Designing a nanobody against a Selenomonas DUF4314 protein

The starting design is a 126-residue nanobody modelled against a DUF4314 domain-containing protein from Selenomonas. Every structure and binding outcome here comes from computation, not experiment.

Target sequence, possibly one domain of the protein: MKFLSREHIKILRKKYLAGTVVELISMEDTQAPPAGTLGMVWGVDGAGSILVCWRNGFFLSLIPEVDEFRIMKSVNKKSSHQQ

Starting nanobody: QVQLVESGGGLVQPGGSLRLSCAASGSISSSNIMGWYRQAPGKQRELVAHIFPGVGTLYADSVKGRFTISRDNAKNTVYLQMNSLKPEDTAVYYCNEINPGAIPPRGRSPDEYGSWGQGTQVTVSS

Here is the predicted structure of the unmutated complex.
């Protein structure tokens, strides 16, 4: 697995905030949940994996350049930014 | 190893409410992921809810809007408030605790790296 740059990991962390809802499209893993399963991001690790808990209860990370998924619901930043 | 003990199950009419508790016998790190799963006879254990410290909650679609997971760190206890109960909610409910550092990068079922209670029966019937 290739190491991502520090700047790329910062971009991923901004894009995949904890609480973000994603949908799995495809993953090459024998324990992958079915396509269409929703999950919640709970972090991005130092290797650039997107940490997800799927609604089937499995904890399977997404590899952004390998796995296919889409964002279904983003986390809003603090509500006070409206002011 | 931490022991988890569920309580608060029982028999309830449809539309009723129950509050489950999960007490830990030892110290649980405030950073650990807590959750509730359930298993009906002849079915696979399924996720009900998780609470992720500093992040939020995750609910199964079948319970969203009716169940609320919460945590009291001072009492070392996790709760599941169950409202608008339906017969299909009938199951044994299990509490679980997951150390996030124990989850492999390509994690598996929480059966392999979580701690589990013995369960409490919830029965919803008219």
């Amino acid at each position: 697995m290739k190491f991502l740059s520090r700047e790329h990991i910062k971009i991923l962390r901004k894009k995949y905030l904890a609480g973000t809802v994603v949908e799995l499209i495809s993953m090459e893993d024998t324990q992958a949940p079915p396509a269409g399963t929703l999950g919640m991001v709970w972090g991005v690790d130092g290797a650039g994996s997107i940490l997800v808990c799927w609604r089937n209860g499995f904890f399977l990370s997404l590899i952004p350049e390998v796995d296919e998924f889409r964002i279904m619901k983003s986390v809003n930043k603090k509500s006070s930014h409206q002011q | 190893q931490v022991q988890l003990v569920e309580s608060g199950g029982g028999l309830v009419q449809p539309g009723g409410s129950l509050r489950l508790s999960c007490a830990a016998s030892g110290s649980i790190s405030s950073s650990n992921i807590m959750g509730w799963y359930r298993q009906a006879p002849g079915k696979q254990r399924e996720l009900v809810a998780h609470i992720f410290p500093g992040v939020g909650t995750l609910y199964a679609d079948s319970v969203k809007g009716r169940f609320t997971i919460s945590r009291d760190n001072a009492k070392n206890t996790v709760y599941l408030q169950m409202n608008s109960l339906k017969p299909e909610d009938t199951a044994v409910y299990y509490c679980n605790e997951i150390n996030p550092g124990a989850i492999p990068p390509r994690g598996r079922s929480p059966d392999e790296y979580g701690s589990w209670g013995q369960g409490t029966q919830v029965t919803v019937s008219s």

Residues are numbered sequentially along each chain, not by an antibody scheme. The nanobody surrounds target F59, a loop residue, with I33 from CDR1, H50 and F52 from CDR2, and I98, I103 and Y113 from CDR3. CDR2 also covers the target's strand residues M40, W42 and C53, while CDR3 makes backbone hydrogen bonds to target F59 and S61. From the framework, Y37 hydrogen-bonds to the backbone of target G57, and D61 forms a salt bridge with target R55. Each design below mutates the nanobody and is compared with the best design so far.

1. Are T57→F and R106→Y likely to hurt the interaction? No, predicted binding stays about the same, and the starting design is kept. CDR2 position 57 only grazes target M40 with either side chain. In CDR3, R106 packs against target M27 and forms a salt bridge with D67, whereas tyrosine just brushes L60. The target also loses its backbone hydrogen bonds with binder P105 and G107, and its packing with Y113. The contacts do not explain why these losses cost so little.

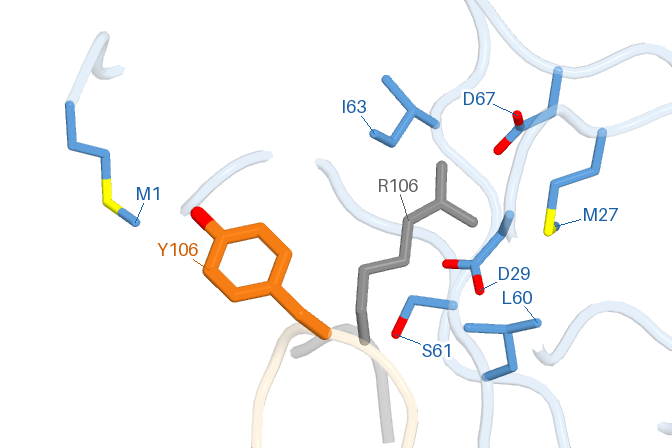
R106→Y near target M27, D29, L60 and D67, with the old side chain gray, the new one orange and target residues blue. Here and below, any dashes link polar atoms that lie close in one sampled model; the text counts only contacts that most of the models share.

2. Does the variant with I103→A, P105→D, P110→N and Y113→F lose or gain affinity? It is predicted to lose a great deal, and no reliable pose emerges. Before these CDR3 mutations, I103 rests on target W42 and F59, P105 bonds to S61 through its backbone, P110 skims G57 and F58, and Y113 lies against F59. Alanine may be too small to span the two aromatic rings, and replacing two prolines may loosen the loop, but the effects cannot be separated.

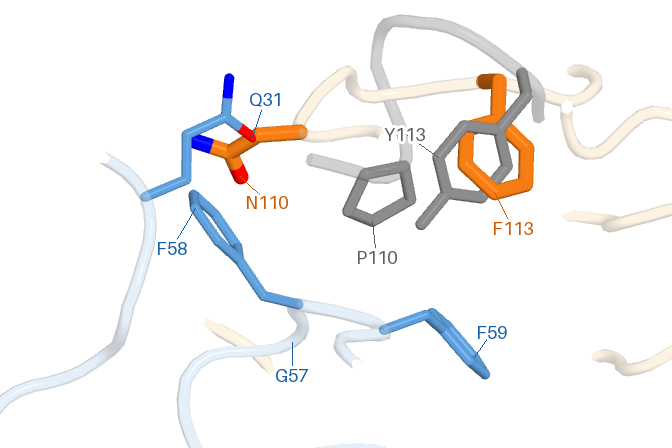
P110→N and Y113→F near target G57, F58 and F59, with the variant laid onto the earlier design's pose.

3. Does F52→W make the nanobody less effective at binding? Yes, far less in the prediction, which finds no dependable placement. F52 sits in CDR2 among target M40, W42, C53 and F59. Tryptophan is also aromatic, but its larger ring probably does not fit this hydrophobic site. As the only mutation, it accounts for the loss.

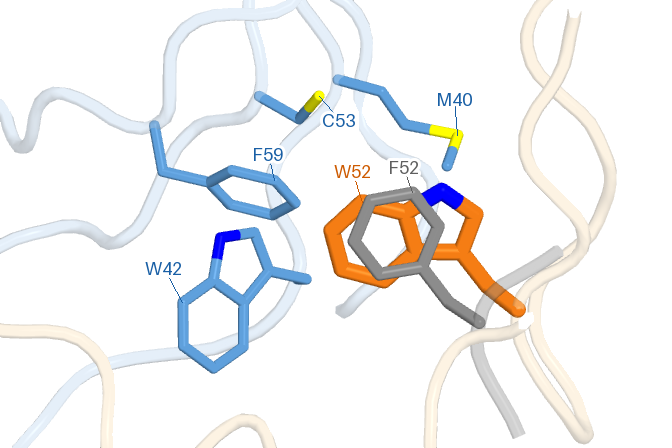
F52→W among target M40, W42, C53 and F59.

4. Is there any binding benefit from L58→P with G107→L? None: the pair is a large predicted liability and leaves the pose uncertain. Binder L58 packs on target M40 and C53, and G107 hydrogen-bonds backbone to backbone with target F59. Proline could distort the CDR2 backbone, while leucine could crowd the close approach that glycine allows.

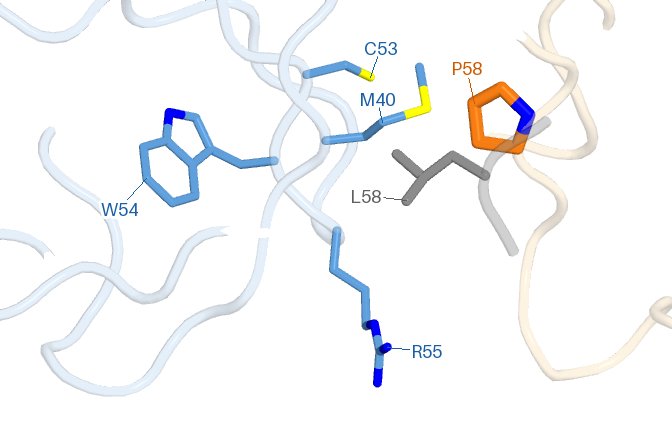
L58→P beside target M40, C53 and R55.

5. Is binding diminished in the variant with L58→F and G107→E? Yes, predicted binding is weaker. The phenylalanine keeps leucine's contacts with target M40 and C53 and adds G39 and R55. The glutamate, however, only skims target F58, F59 and L60, without glycine's backbone hydrogen bond. Losing that bond may outweigh the wider packing, though neither mutation is tested alone.

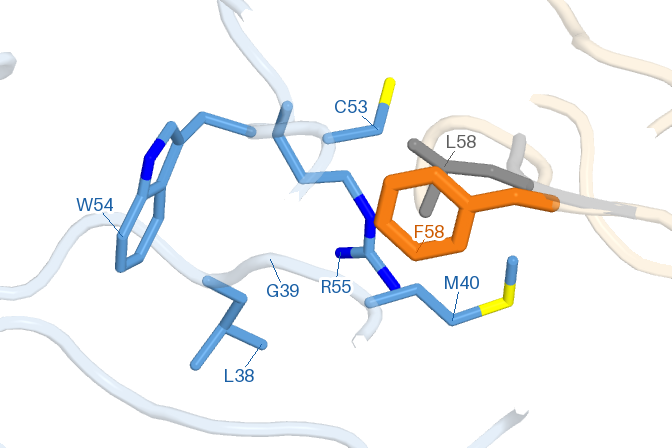
L58→F beside target G39, M40, C53 and R55.

6. Does Y113→F improve or worsen binding? It improves predicted binding and is carried forward in the new best design so far. Both rings pack on target F59, so removing the hydroxyl may simply suit a nonpolar contact. Elsewhere, binder R106 gains a salt bridge with target D29, and P105 loses its bond to target S61. This mutation is also in design 2, which suggests the trouble there comes from its companions.

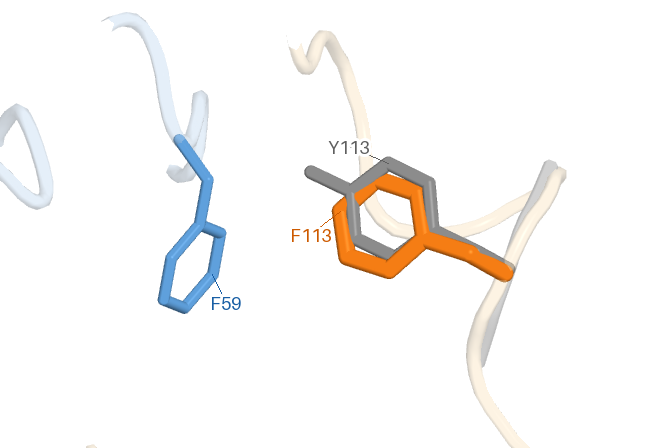
Y113→F next to target F59.

7. Are G56→F, L58→Q, G107→L and F113→L likely to hurt the interaction? Yes, they are predicted to hurt it badly, leaving no trustworthy pose. In the best design so far, G56 grazes target M40, L58 packs on M40, C53 and R55, G107 lightly touches F59 and L60, and F113 rests on F59. The mutations add bulk at two glycines, put a polar group on a largely hydrophobic patch and remove an aromatic ring. Any of these could contribute.

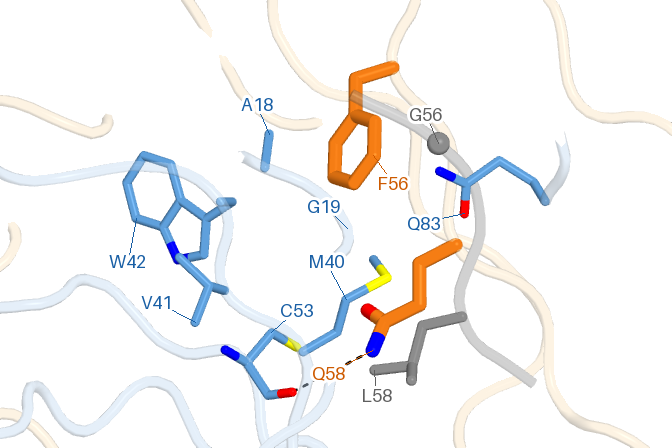
L58→Q and G56→F near target A18, M40, W42 and C53.

8. Does the variant with I103→S and P110→L lose or gain affinity? Modelled affinity falls sharply, and the nanobody cannot be placed with confidence. Binder P110 hardly meets target G57, whereas I103 packs on both W42 and F59. Small, polar serine would cover those rings poorly. Design 2 changes the same two positions, however, so a role for the proline in shaping CDR3 remains possible.

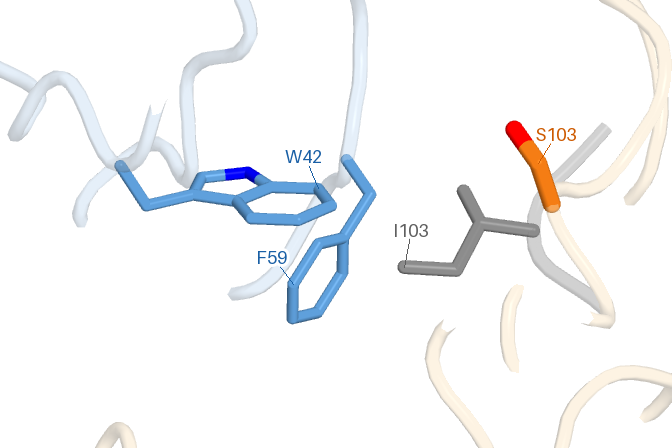
I103→S beside target W42 and F59, with the variant laid onto the earlier design's pose.

9. Do H50→L and P110→Q make the nanobody less effective? Yes, it is expected to bind less well. Leucine packs on target F59 as histidine does, and glutamine packs on target F58 where proline only brushes G57. But binder Y37 loses its hydrogen bond to target G57, and L58 no longer packs on target M40. These more distant losses suggest an unfavorable shift in how the nanobody sits.

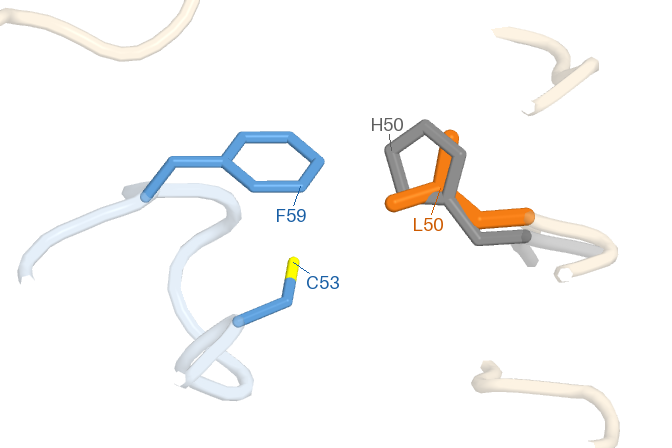
H50→L next to target C53 and F59.

10. Is there any binding benefit from H50→N with F52→K? None: the predicted harm is large, and no convincing pose remains. Both original CDR2 rings lie against target F59, and F52 also meets M40, W42 and C53. Asparagine offers less packing surface, and lysine brings a charge into a hydrophobic site, which is probably costly.

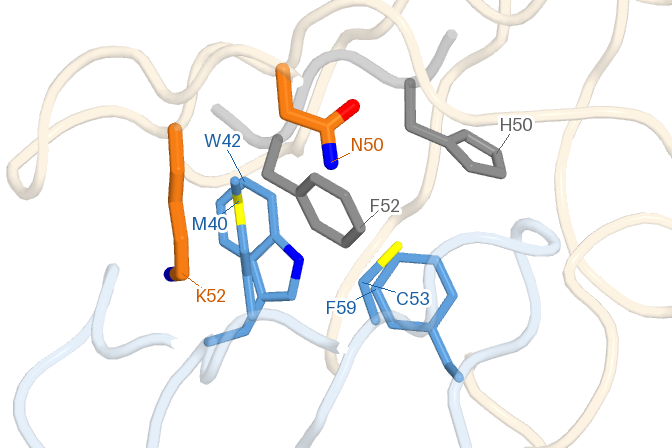
F52→K and H50→N near target M40, W42, C53 and F59.

11. Is binding diminished with F52→L, V55→I, G107→L and S109→N? Yes, greatly, according to the prediction. Leucine at binder position 52 keeps only target W42, giving up M40, C53 and F59. Isoleucine at 55 extends valine's contact with target A18 to M40 and W42. L107 merely grazes target L60, and N109 loosens serine's packing on target F58. Binder H50 gains target C53, but F113 comes away from F59. The reduced packing at 52 is a plausible cause: with larger, charged and smaller replacements all faring poorly, the site seems to suit phenylalanine closely.

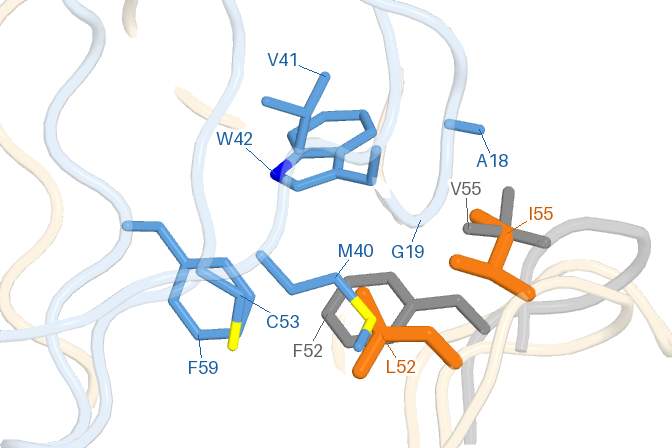
V55→I and F52→L near target A18, M40, W42, C53 and F59.

12. Does A102→S improve or worsen binding? Neither; it looks neutral in the prediction and is not adopted here. This CDR3 position makes no lasting contact with the target as alanine or serine, so the added hydroxyl probably has little to affect.

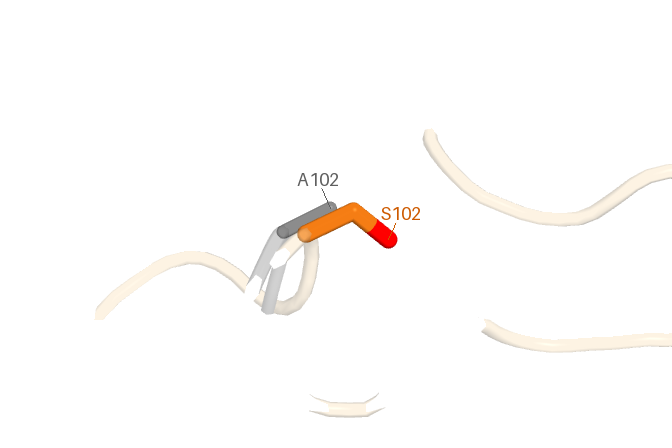
A102→S, with no target residue close enough to be drawn.

13. Are L58→V and G114→A likely to hurt the interaction? No, they are predicted to help, and both join Y113→F in the best design so far. Valine keeps leucine's contacts with target M40, C53 and R55, while CDR3 position 114 has no steady target contact before or after. Binder G107 gains a backbone hydrogen bond with target L60, and R108 packs on target F58. Meanwhile, binder I33 leaves target F59 and S109 leaves F58. The compact valine may let the nanobody settle better, or alanine may steady CDR3; the credit cannot be divided.

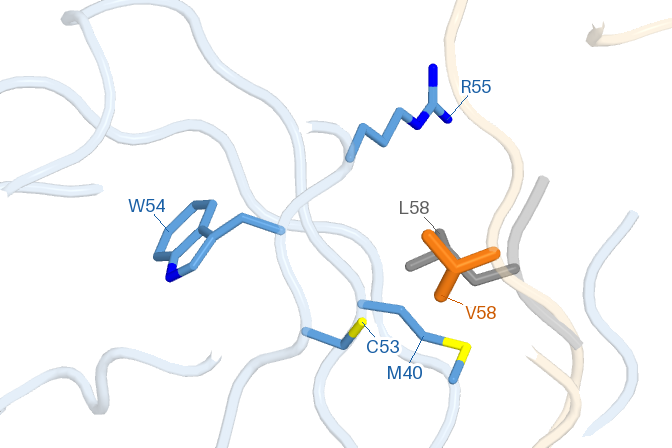
L58→V beside target M40, C53 and R55.

14. Does the S31→G variant lose or gain affinity? Neither, as predicted affinity is about level, so S31 stays. This CDR1 position has no consistent contact with the target in either form, which fits the lack of effect.

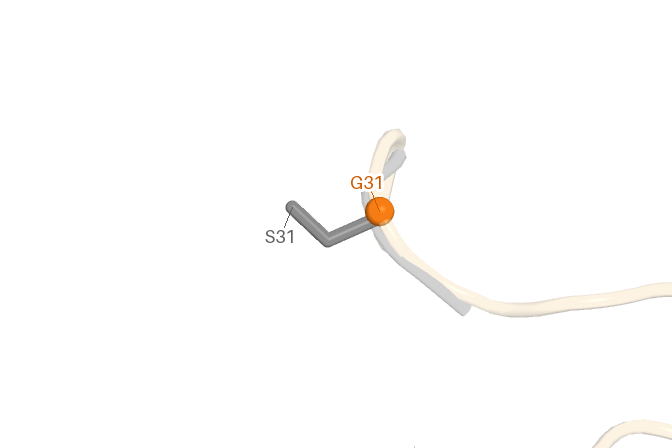
S31→G, with no target residue near enough to be drawn.

15. Do I98→V, I103→N, G107→T and R108→N make the nanobody less effective? Yes, its predicted binding is far weaker. The shorter V98 slips from packing on target F59 to grazing it. N103 abandons target W42 and F59 and only brushes D45. T107 lacks glycine's backbone bonds to target F59 and L60. N108 keeps target Q31 but loses arginine's packing on F58 and backbone bond to F59. New contacts from binder I33 to target F59 and from R106 to target M27 do not compensate. CDR3 appears to lose its hold on the target loop at several points.

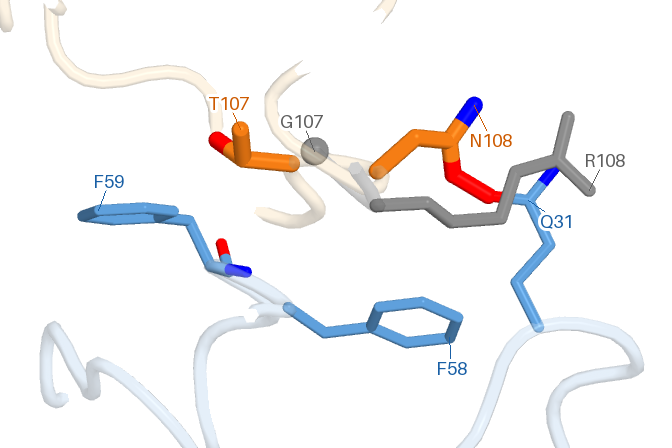
R108→N and G107→T near target Q31, F58 and F59.

16. Is there any binding benefit from V55→I, N99→D, A102→S and R106→K? Yes, there is a predicted benefit, and all four are kept. Isoleucine adds target W42 to valine's contacts with A18 and M40, as it also reaches W42 in design 11, but now with binder F52 intact. Lysine trades arginine's salt bridge to target D29 for packing on L60, and binder S109 returns to target F58. Positions 99 and 102 make no steady target contact before or after. Fuller hydrophobic packing may explain the gain, but only A102→S has been tried alone, with a neutral result.

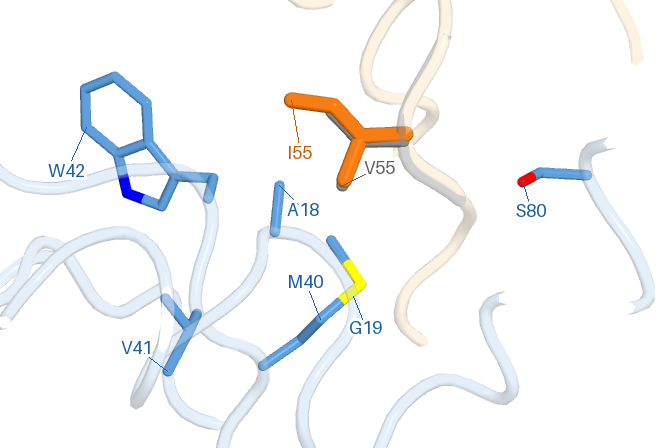
V55→I beside target A18, M40 and W42.

Design 16 is the best overall, with a confidently modelled interface and far better predicted binding than the start. It carries V55→I, L58→V, N99→D, A102→S, R106→K, Y113→F and G114→A.

Final nanobody: QVQLVESGGGLVQPGGSLRLSCAASGSISSSNIMGWYRQAPGKQRELVAHIFPGIGTVYADSVKGRFTISRDNAKNTVYLQMNSLKPEDTAVYYCNEIDPGSIPPKGRSPDEFASWGQGTQVTVSS

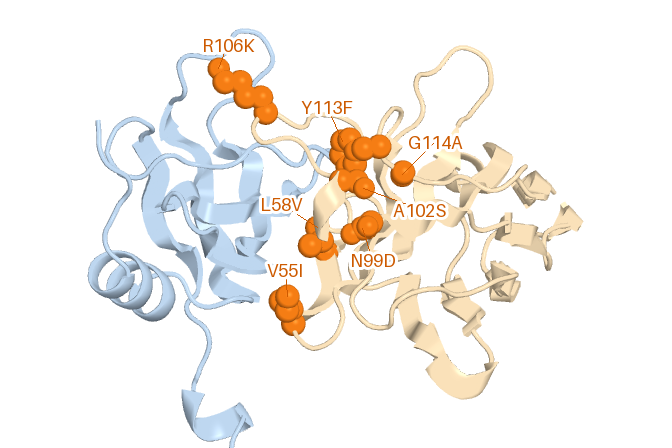
The whole final complex, with the target pale blue, the nanobody pale orange and side chains that differ from the start as orange spheres.

What does this target want from a binder? The predictions favor close-fitting hydrophobic cover for target M40, W42, C53 and F59. On the nanobody, the clearest preferences are phenylalanine at 52, over tryptophan, and phenylalanine at 113, over tyrosine. Evidence from combined mutations supports histidine at 50, isoleucine at 55, 98 and 103, and a compact valine at 58.

The predictions also favor glycine at binder position 107, where it and R108 pair backbones with the target loop at F59 and L60. The framework retains Y37's hydrogen bond to target G57 and D61's salt bridge with target R55, although neither residue is ever mutated. Position 106 does not appear to need a salt bridge, and 31 and 102 tolerate the small changes tried.

The modelled results argue against resizing or charging binder position 52, putting small or polar residues at 103, or adding a side chain at 107. They also caution against replacing P110 or placing proline, glutamine or phenylalanine at 58. Apart from F52→W, these warnings all rest on designs with several mutations at once.